Mutations in an antibody Fv modelled against a bacterial phage-related protein

The target is a phage-related protein from bacteria. The site comprises a short strand, its flanking loops and an adjoining helical surface. Nothing here rests on binding measurements; every structure and effect is a prediction.

Target sequence: MDAVPLNPERLRKLVWLVDSLDRLTGLPPAVRHKLGFALYQAQIGQKHESAKMLHGFAETVWQVRADDPGGTYRAVYVAQLGEAVYVLHVFQKKATSGIATPQRELDLIRQRLQLARKLAGN

Starting Fv: VH: QVQLQQSDAELVKPGASVKISCKASGYIFTDYNMHWVKQKPEQGLEWIGYIRPSEDTTKYNEKFKGKATLTADKSSSTAYMQLNSLTSEDSAVYFCKMGSIYYWGQGTTLTVSS VL: DIVMTQSQKFMSTSLGNRVSVTCKASQNIINLVAWFQQKPGQSPKTLIYSAITRFSGVPDRFTGSGSGTDFTLTINNVQSEDLAEYFCQQNYELPLTFGGGTKLEIK

Structure prediction before any mutation:
């Protein structure tokens, strides 16, 4: 745990879409901590240094990657949609699927981004 | 609207098994894990485990391995928990829960009488 | 396992008052805590998750705060229907664990 200064006046809500929280909770400890902390940084208006923009979306969609011997794990979120950080998806990318995000995961992210828009724009 | 309808209360003898059902409606059943929680007045709430219906995978609290078995039937949007080798310690109210934080079923009271 | 401690088992207050229920985690859980309300004879209902995020339909008078190990549920302008037991739960690691509960009485 690092000693990052908290700014409670700027702390955005963290909204977990669908099964994303359950998926995070099930990850290996170091992966879970890194991804969880990156999401907390998004809540305080910061971007974790390992966050990368996921292309192919109208909104700025971020992903944070965490590696462990069992594979690569990713958390995908949007923070510029209303007053909350919406966690769209958390998943494992297995080595056998190449370097690109599988189409199935991209489709889920697209569907959940539509849900985030409704929640933010209602 | 989300509803989790659990099966009726059970009165059973020690050594028996029971299967509690949780029928889900109002959401896509395979989108969420189904969690199970035990509640006793003096011991509070204990997490039993979950099943992920989309993958038919389970995770259990070590305390309940061998005691509880979680299954799901995607075609009926129903999750099940079987409790084996019942003792008086298993007398409790059991809840199903959509995801780790969202909606709770109404509870199923299990009474194991000697 | 992560132990969630609610040090006050019982609390008593009057209508319109502000009350705070506390929950302490045995280790840093970032902000991965939820709060549930259980009225007598009913199943629990979700109030707050991720420390501060109100669940759908929850009145604004319920607020959550805290991070790391110390978390608070605050009920402003207490109403008669707030007579309930309140539980925290951590979502940081399996097994999920709950606090022992805090029963709120209204005089």
């Amino acid at each position: 745990m690092d000693a990052v200064p908290l700014n409670p006046e700027r702390l955005r809500k963290l909204v977990w879409l669908v099964d994303s929280l359950d998926r995070l909770t099930g990850l290996p400890p170091a992966v879970r901590h890194k991804l969880g902390f990156a999401l907390y940084q998004a809540q305080i208006g910061q971007k974790h240094e390992s966050a990368k923009m996921l292309h192919g979306f109208a909104e700025t969609v971020w992903q944070v990657r965490a590696d462990d011997p069992g594979g690569t794990y990713r958390a995908v979120y949007v923070a510029q949609l209303g007053e909350a950080v919406y966690v769209l998806h958390v998943f494992q990318k297995k080595a056998t699927s190449g370097i690109a995000t599988p189409q199935r995961e991209l489709d889920l992210i697209r569907q959940r981004l539509q849900l985030a828009r409704k929640l933010a724009g209602n | 609207q989300v509803q989790l309808q659990q099966s009726d209360a059970e009165l059973v003898k020690p050594g028996a098994s029971v299967k509690i059902s949780c029928k889900a409606s109002g959401y896509i059943f395979t989108d969420y894990n189904m969690h199970w929680v035990k509640q006793k007045p003096e011991q509070g709430l204990e997490w039993i485990g979950y099943i992920r219906p989309s993958e038919d995978t389970t995770k259990y609290n070590e305390k309940f391995k061998g005691k509880a078995t979680l299954t799901a039937d995607k075609s009926s949007s129903t999750a099940y928990m079987q409790l084996n080798s019942l003792t008086s310690e298993d007398s409790a109210v059991y809840f199903c829960k959509m995801g780790s934080i969202y909606y709770w079923g109404q509870g199923t009271t299990l009474t194991v009488s000697s | 396992d992560i132990v969630m401690t609610q040090s006050q088992k019982f609390m008593s207050t009057s209508l319109g008052n502000r009350v705070s229920v506390t929950c302490k985690a045995s280790q840093n859980i970032i902000n991965l805590v939820a709060w549930f309300q259980q009225k007598p004879g009913q199943s629990p209902k979700t109030l707050i998750y991720s420390a501060i995020t109100r669940f759908s339909g929850v009145p604004d008078r319920f607020t959550g705060s805290g991070s790391g190990t110390d978390f608070t549920l605050t009920i402003n302008n207490v109403q008669s229907e707030d007579l309930a037991e309140y539980f925290c739960q951590q979502n940081y690691e399996l097994p999920l664990t709950f606090g022992g509960g805090t029963k709120l009485e209204i005089k």

Numbering runs sequentially along each chain. Antibody residues are marked heavy or light, and unmarked residues belong to the target. Initially, the heavy chain meets V18, L21, D22 and R23, while the light chain spans the L11–W16 stretch and the helical surface around R32 and H33. Each design is compared with the template, the best sequence up to that point.

Light I52->N is predicted to give a better binder than the starting Fv. The isoleucine in CDR-L2 rests against L11, whereas asparagine hydrogen-bonds to that residue's backbone. An accessible loop backbone plausibly suits a small amide, and this design becomes the template.

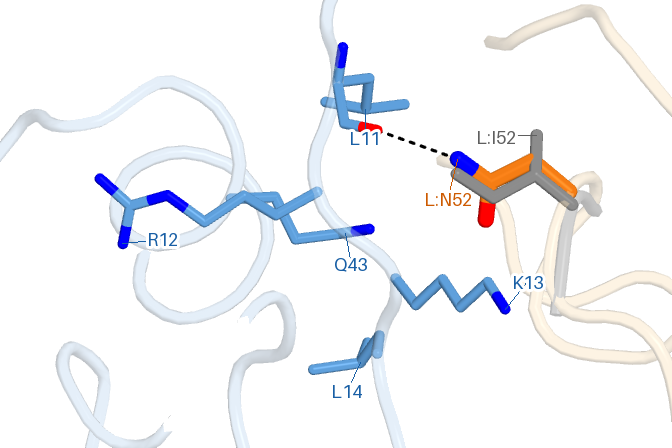
Light I52->N beside target L11, R12, K13, L14 and Q43, with the old side chain gray, the new one orange and target residues blue. The close-ups each come from a single predicted structure, whose polar contacts are dashed; a bond that most other predictions lack is treated as absent in the text.

With light Y92->F, binding is expected to decrease. Phenylalanine at this CDR-L3 position keeps the backbone hydrogen bond to R32 and the packing against H33, but cannot hydrogen-bond to the histidine. The tyrosine hydroxyl therefore appears to contribute, and the template is retained.

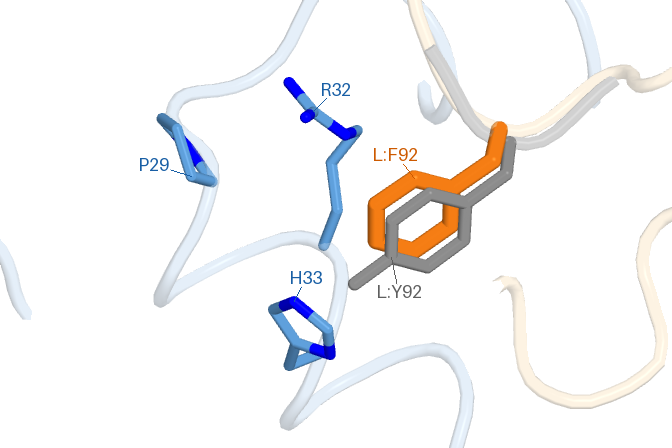
Light Y92->F with target P29, R32 and H33.

Against the template, light N28->H/S50->L ranks far lower for predicted binding. No reliable pose emerges. In the template, light N28 only grazes H33, while light S50 hydrogen-bonds to W16 and the L14 backbone. Leucine is bulkier and has no hydroxyl, making it the likelier cause, although neither mutation is tested alone.

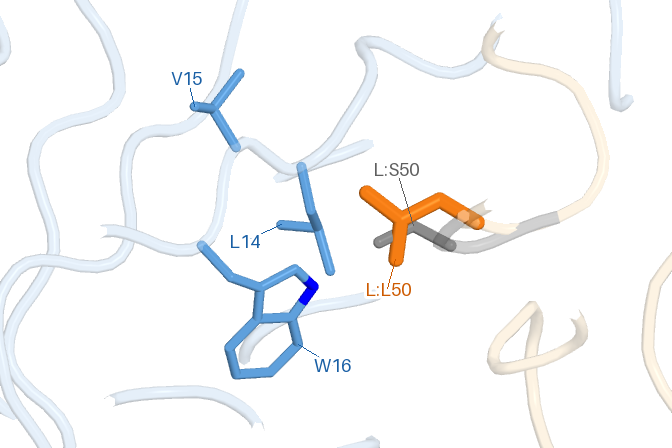
Light S50->L with target L14, V15 and W16.

For light N91->Q/E93->Q, the computed verdict is an improvement. Light Q91 preserves the packing on L21 and the backbone hydrogen bond to T25. Light Q93 trades a salt bridge with R32 for a hydrogen bond and packing, and heavy I101 gains contact with W16. A neutral partner thus seems acceptable to R32. Both CDR-L3 mutations are carried forward, their separate effects unknown.

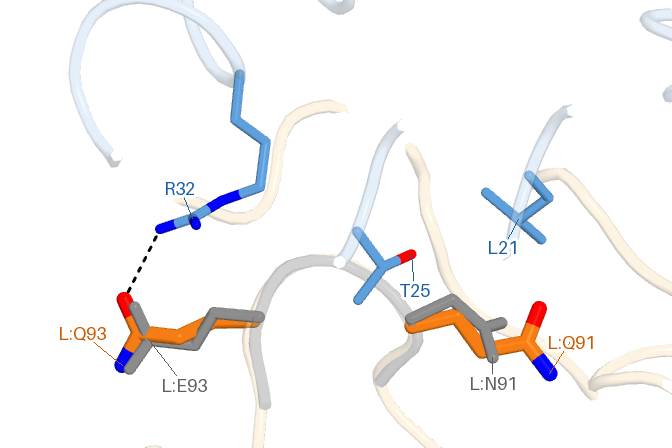
Light N91->Q/E93->Q with target L21, T25 and R32.

The light N31->T/S50->N design is modelled as a worse binder than the template. Light T31 keeps the hydrogen bond to Q43 and adds packing on Y40. Light N50 still touches L14 but loses the serine's hydrogen bonds to the strand. That loss may outweigh the new packing, suggesting that polarity alone cannot replace a well-placed hydroxyl.

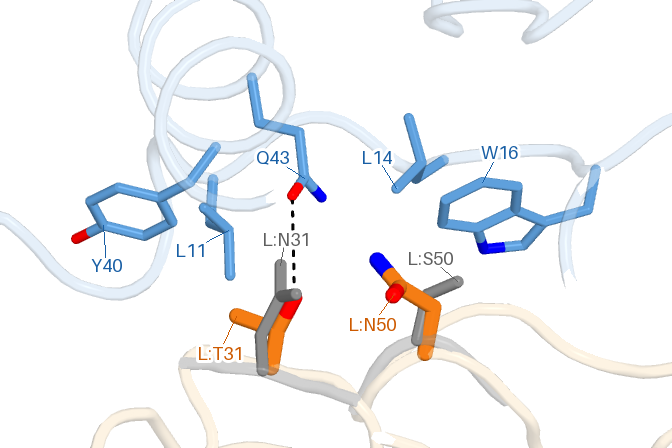
Light N31->T/S50->N with target L11, L14, W16, Y40 and Q43.

Once light N52->I/Y92->Q is introduced, predicted binding falls sharply. Light I52 gives up the asparagine's hydrogen bonds along L11–K13 and only brushes P8 and L11. Light Q92 keeps its backbone bond to R32 but neither packs on it nor bonds to H33, and heavy I101 loses L21. Several regions are disturbed, so the decline cannot be assigned to one mutation.

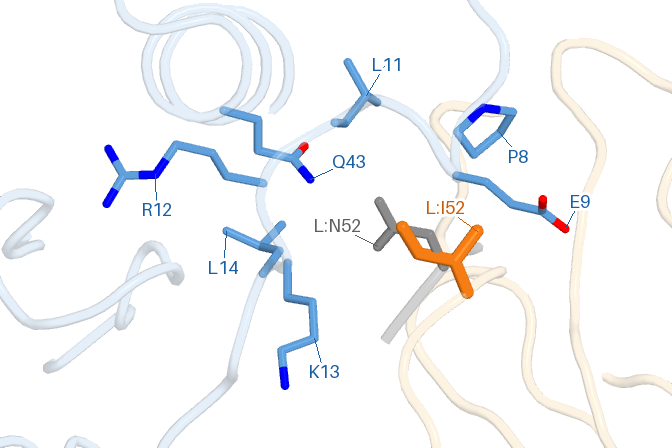
Light N52->I with target P8, E9, L11, R12, K13, L14 and Q43.

Heavy R52->S ranks about level with the template in predicted binding. The CDR-H2 arginine lies against R23, bringing positive charges together, whereas serine makes no lasting contact. Relief of repulsion may offset the lost packing. The template is unchanged.

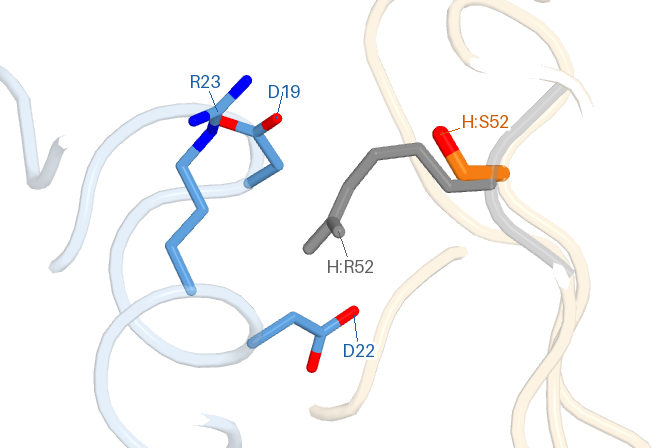
Heavy R52->S with target D19, D22 and R23.

The prediction for light Y49->V/N52->Y is weaker binding. The framework tyrosine at light 49 covers V15 and W16, while valine scarcely reaches W16. Light Y52 packs on L11 in place of hydrogen bonding, and light S50 loses its bond to L14. New contact between light N31 and Y40, and less like-charge proximity between light R54 and K13, apparently fail to compensate for the looser hold on the strand.

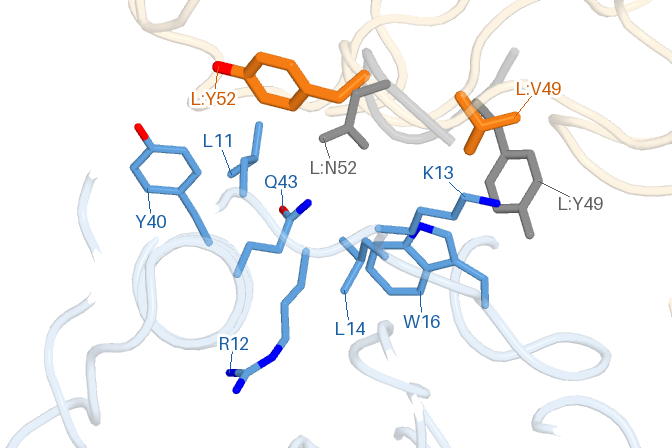
Light Y49->V/N52->Y with target L11, R12, K13, L14, W16, Y40 and Q43.

Heavy S100->Y is predicted to make a far worse binder, and the complex cannot be modelled with confidence. The CDR-H3 serine hydrogen-bonds to D22, as do heavy N33 and H35. A large ring probably cannot fit among these partners of the carboxylate.

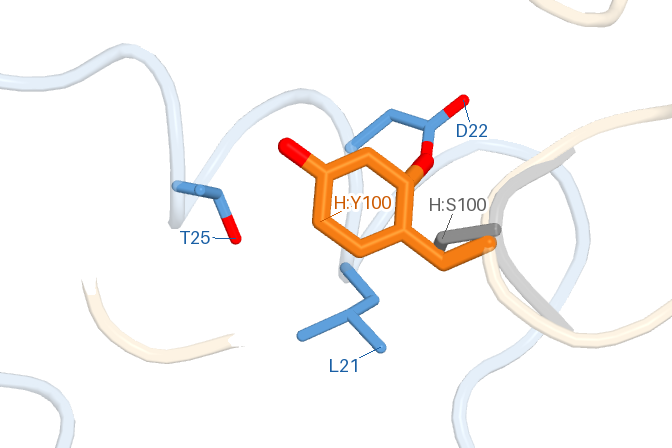
Heavy S100->Y with target L21, D22 and T25.

With heavy R52->G and light Y92->D, binding is expected to drop steeply. The binding mode becomes uncertain, so only the template contacts can be read: heavy R52 against R23, and light Y92 against R32 and H33. Since serine is tolerated at heavy 52, suspicion falls on the loss of the tyrosine, though glycine could also loosen CDR-H2.

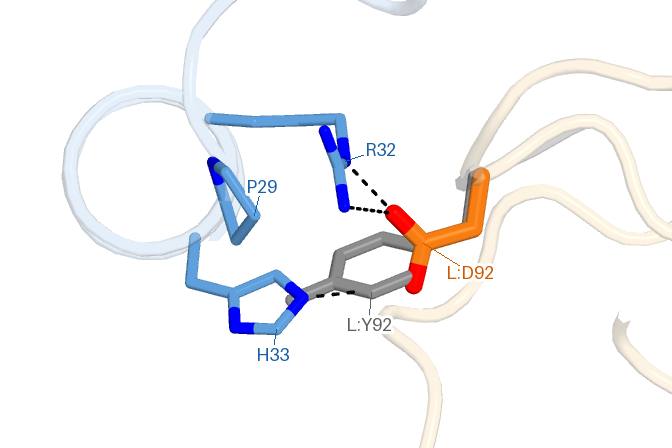
Light Y92->D with target P29, R32 and H33.

Benchmarked against the template, heavy G99->K ranks much lower for computed binding. The glycine lies just within reach of D22, and the lysine design yields no dependable pose. Despite the attractive charge, there may be no room for a long side chain, or CDR-H3 may need glycine's backbone freedom.

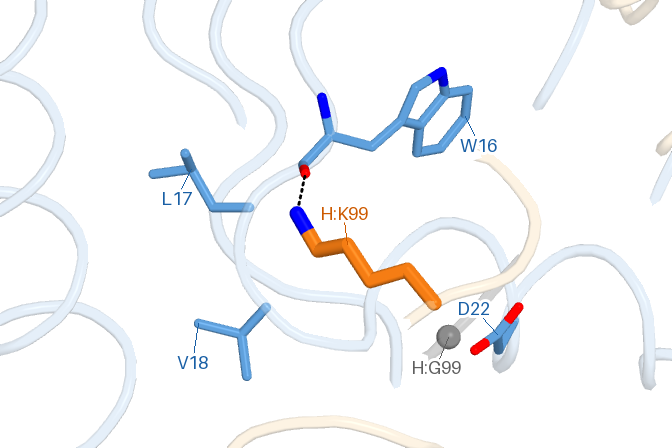
Heavy G99->K with target W16, L17, V18 and D22.

Light A51->M is called better by the prediction. Alanine at this CDR-L2 position has no persistent target contact, and methionine only skims L11. Meanwhile, light I30 loses contact with H33, light N31 its bond to Q43, and light S50 its bond to L14. The contacts do not explain the gain. The mutation joins the template.

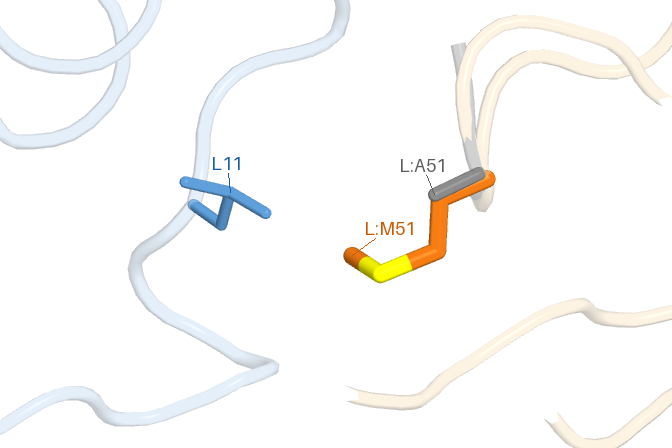
Light A51->M with target L11.

Light Y92->N gives a far worse predicted binder than the template. The backbone bond to R32 survives, but packing on R32 and the bond to H33 disappear. Elsewhere, heavy I101 loses W16, light Q91 loses L21 and light N52 loses its backbone bond to K13. This single mutation suggests that the tyrosine helps seat the wider interface.

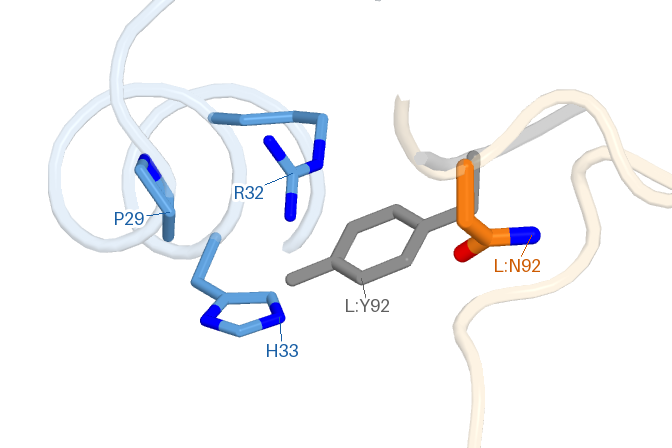
Light Y92->N with target P29, R32 and H33.

On introducing heavy E55->W/I101->M, modelled binding declines. Heavy W55 forfeits the salt bridge with R23 and only grazes R104. Heavy M101 contacts W16 and L21 as isoleucine does. Heavy S100 gains packing on L21 but loses its backbone bond to D22, and heavy R52 no longer packs on R23. Weaker engagement of D22 and R23 is a plausible cause, but the mutations are not separated.

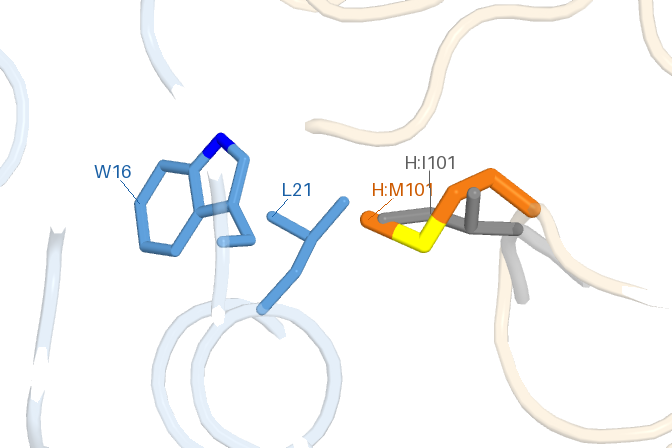
Heavy I101->M with target W16 and L21.

Light N52->Q/Y92->T ranks below the template for predicted binding. Light Q52 still hydrogen-bonds to the loop backbone, at L11 and R12, and packs on L11, though the bond to K13 is gone. Light T92 retains only the backbone bond to R32. The deficit probably lies at light 92, in keeping with the other replacements there.

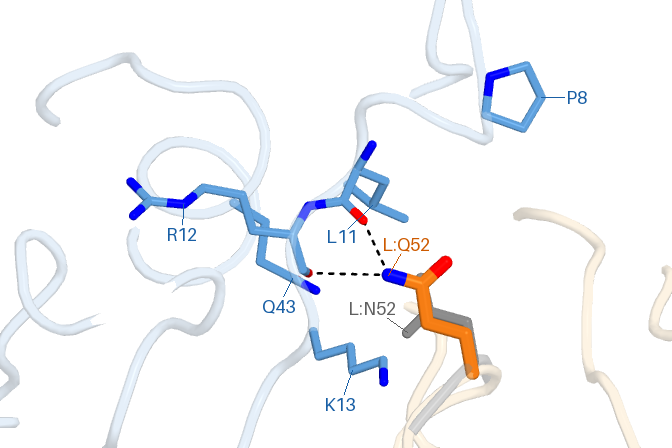
Light N52->Q with target P8, L11, R12, K13 and Q43.

For heavy Y102->F with light N52->I, the computed result is stronger binding. Heavy F102 loses the tyrosine's hydrogen bond to the W16 backbone and lightly touches W16 and V18. Light I52 exchanges hydrogen bonds for packing on L11 and K13, and light L32 loses contact with L21. These changes offer no clear explanation. The preference at light 52 may depend on its neighbour, now methionine, or heavy F102 may supply the gain. Both mutations enter the template.

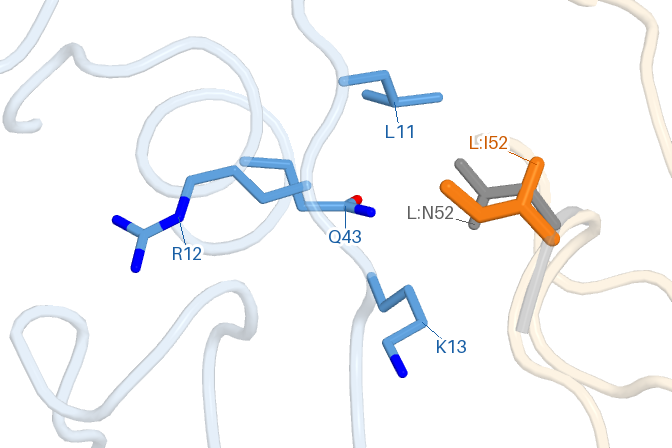
Light N52->I with target L11, R12, K13 and Q43.

The light I52->R/Q91->L design is expected to bind less well than the template. Light R52 bonds to the L11 backbone and packs on K13, and light S50 regains its bond to L14, but light R54 also comes near K13. Light L91 keeps L21 yet loses the backbone bond to T25, while heavy I101 loses W16. Crowded positive charge or a shifted CDR-L3 could account for the decrease.

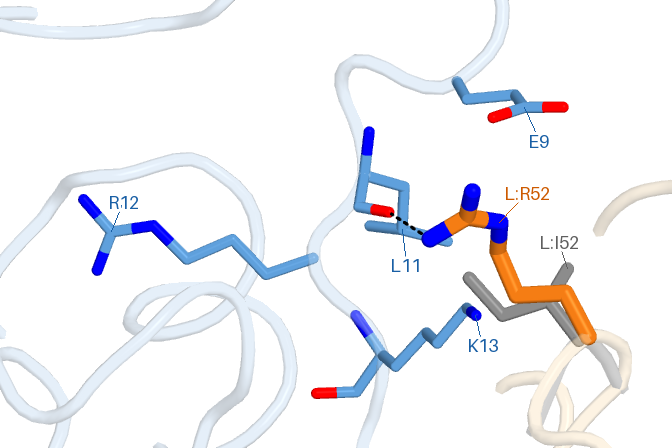
Light I52->R with target E9, L11, R12 and K13.

The best design overall carries heavy Y102->F and light A51->M/N91->Q/E93->Q, with light 52 back at its original isoleucine. It is predicted to bind far better than the starting Fv, and its interface is modelled with confidence.

Final Fv: VH: QVQLQQSDAELVKPGASVKISCKASGYIFTDYNMHWVKQKPEQGLEWIGYIRPSEDTTKYNEKFKGKATLTADKSSSTAYMQLNSLTSEDSAVYFCKMGSIFYWGQGTTLTVSS VL: DIVMTQSQKFMSTSLGNRVSVTCKASQNIINLVAWFQQKPGQSPKTLIYSMITRFSGVPDRFTGSGSGTDFTLTINNVQSEDLAEYFCQQQYQLPLTFGGGTKLEIK

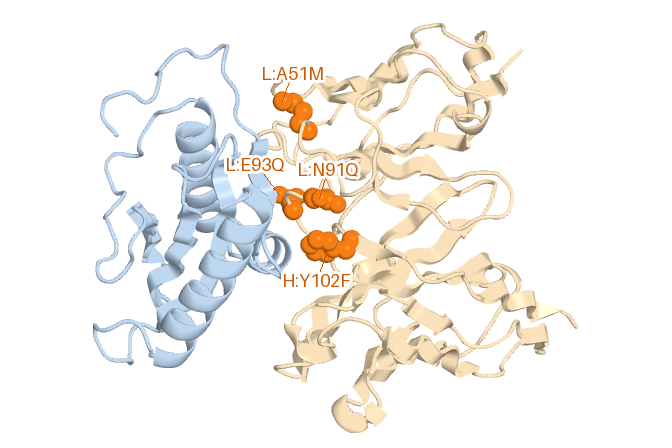
The final complex, with the target pale blue, the Fv pale orange and side chains that differ from the start as orange spheres.

The predictions favor small residues at heavy G99 and S100, with the serine joining heavy N33 and H35 in hydrogen bonding to D22. They favor tyrosine at light 92, whose ring and hydroxyl together engage R32 and H33, flanked by glutamines at light 91 and 93. Less directly, they support an acid at heavy 55 opposite R23, a small hydroxyl at light 50, and hydrophobic cover for W16 and L21 from light Y49, light L32 and heavy I101. Light M51 and heavy F102 belong to the preferred combination without a clear structural reason. Heavy 52 accepts serine, and light 52 suits asparagine or isoleucine depending on context. The changes to avoid are added bulk beside D22, replacement of light Y92 and, more tentatively, larger residues at light 50 or extra positive charge near K13.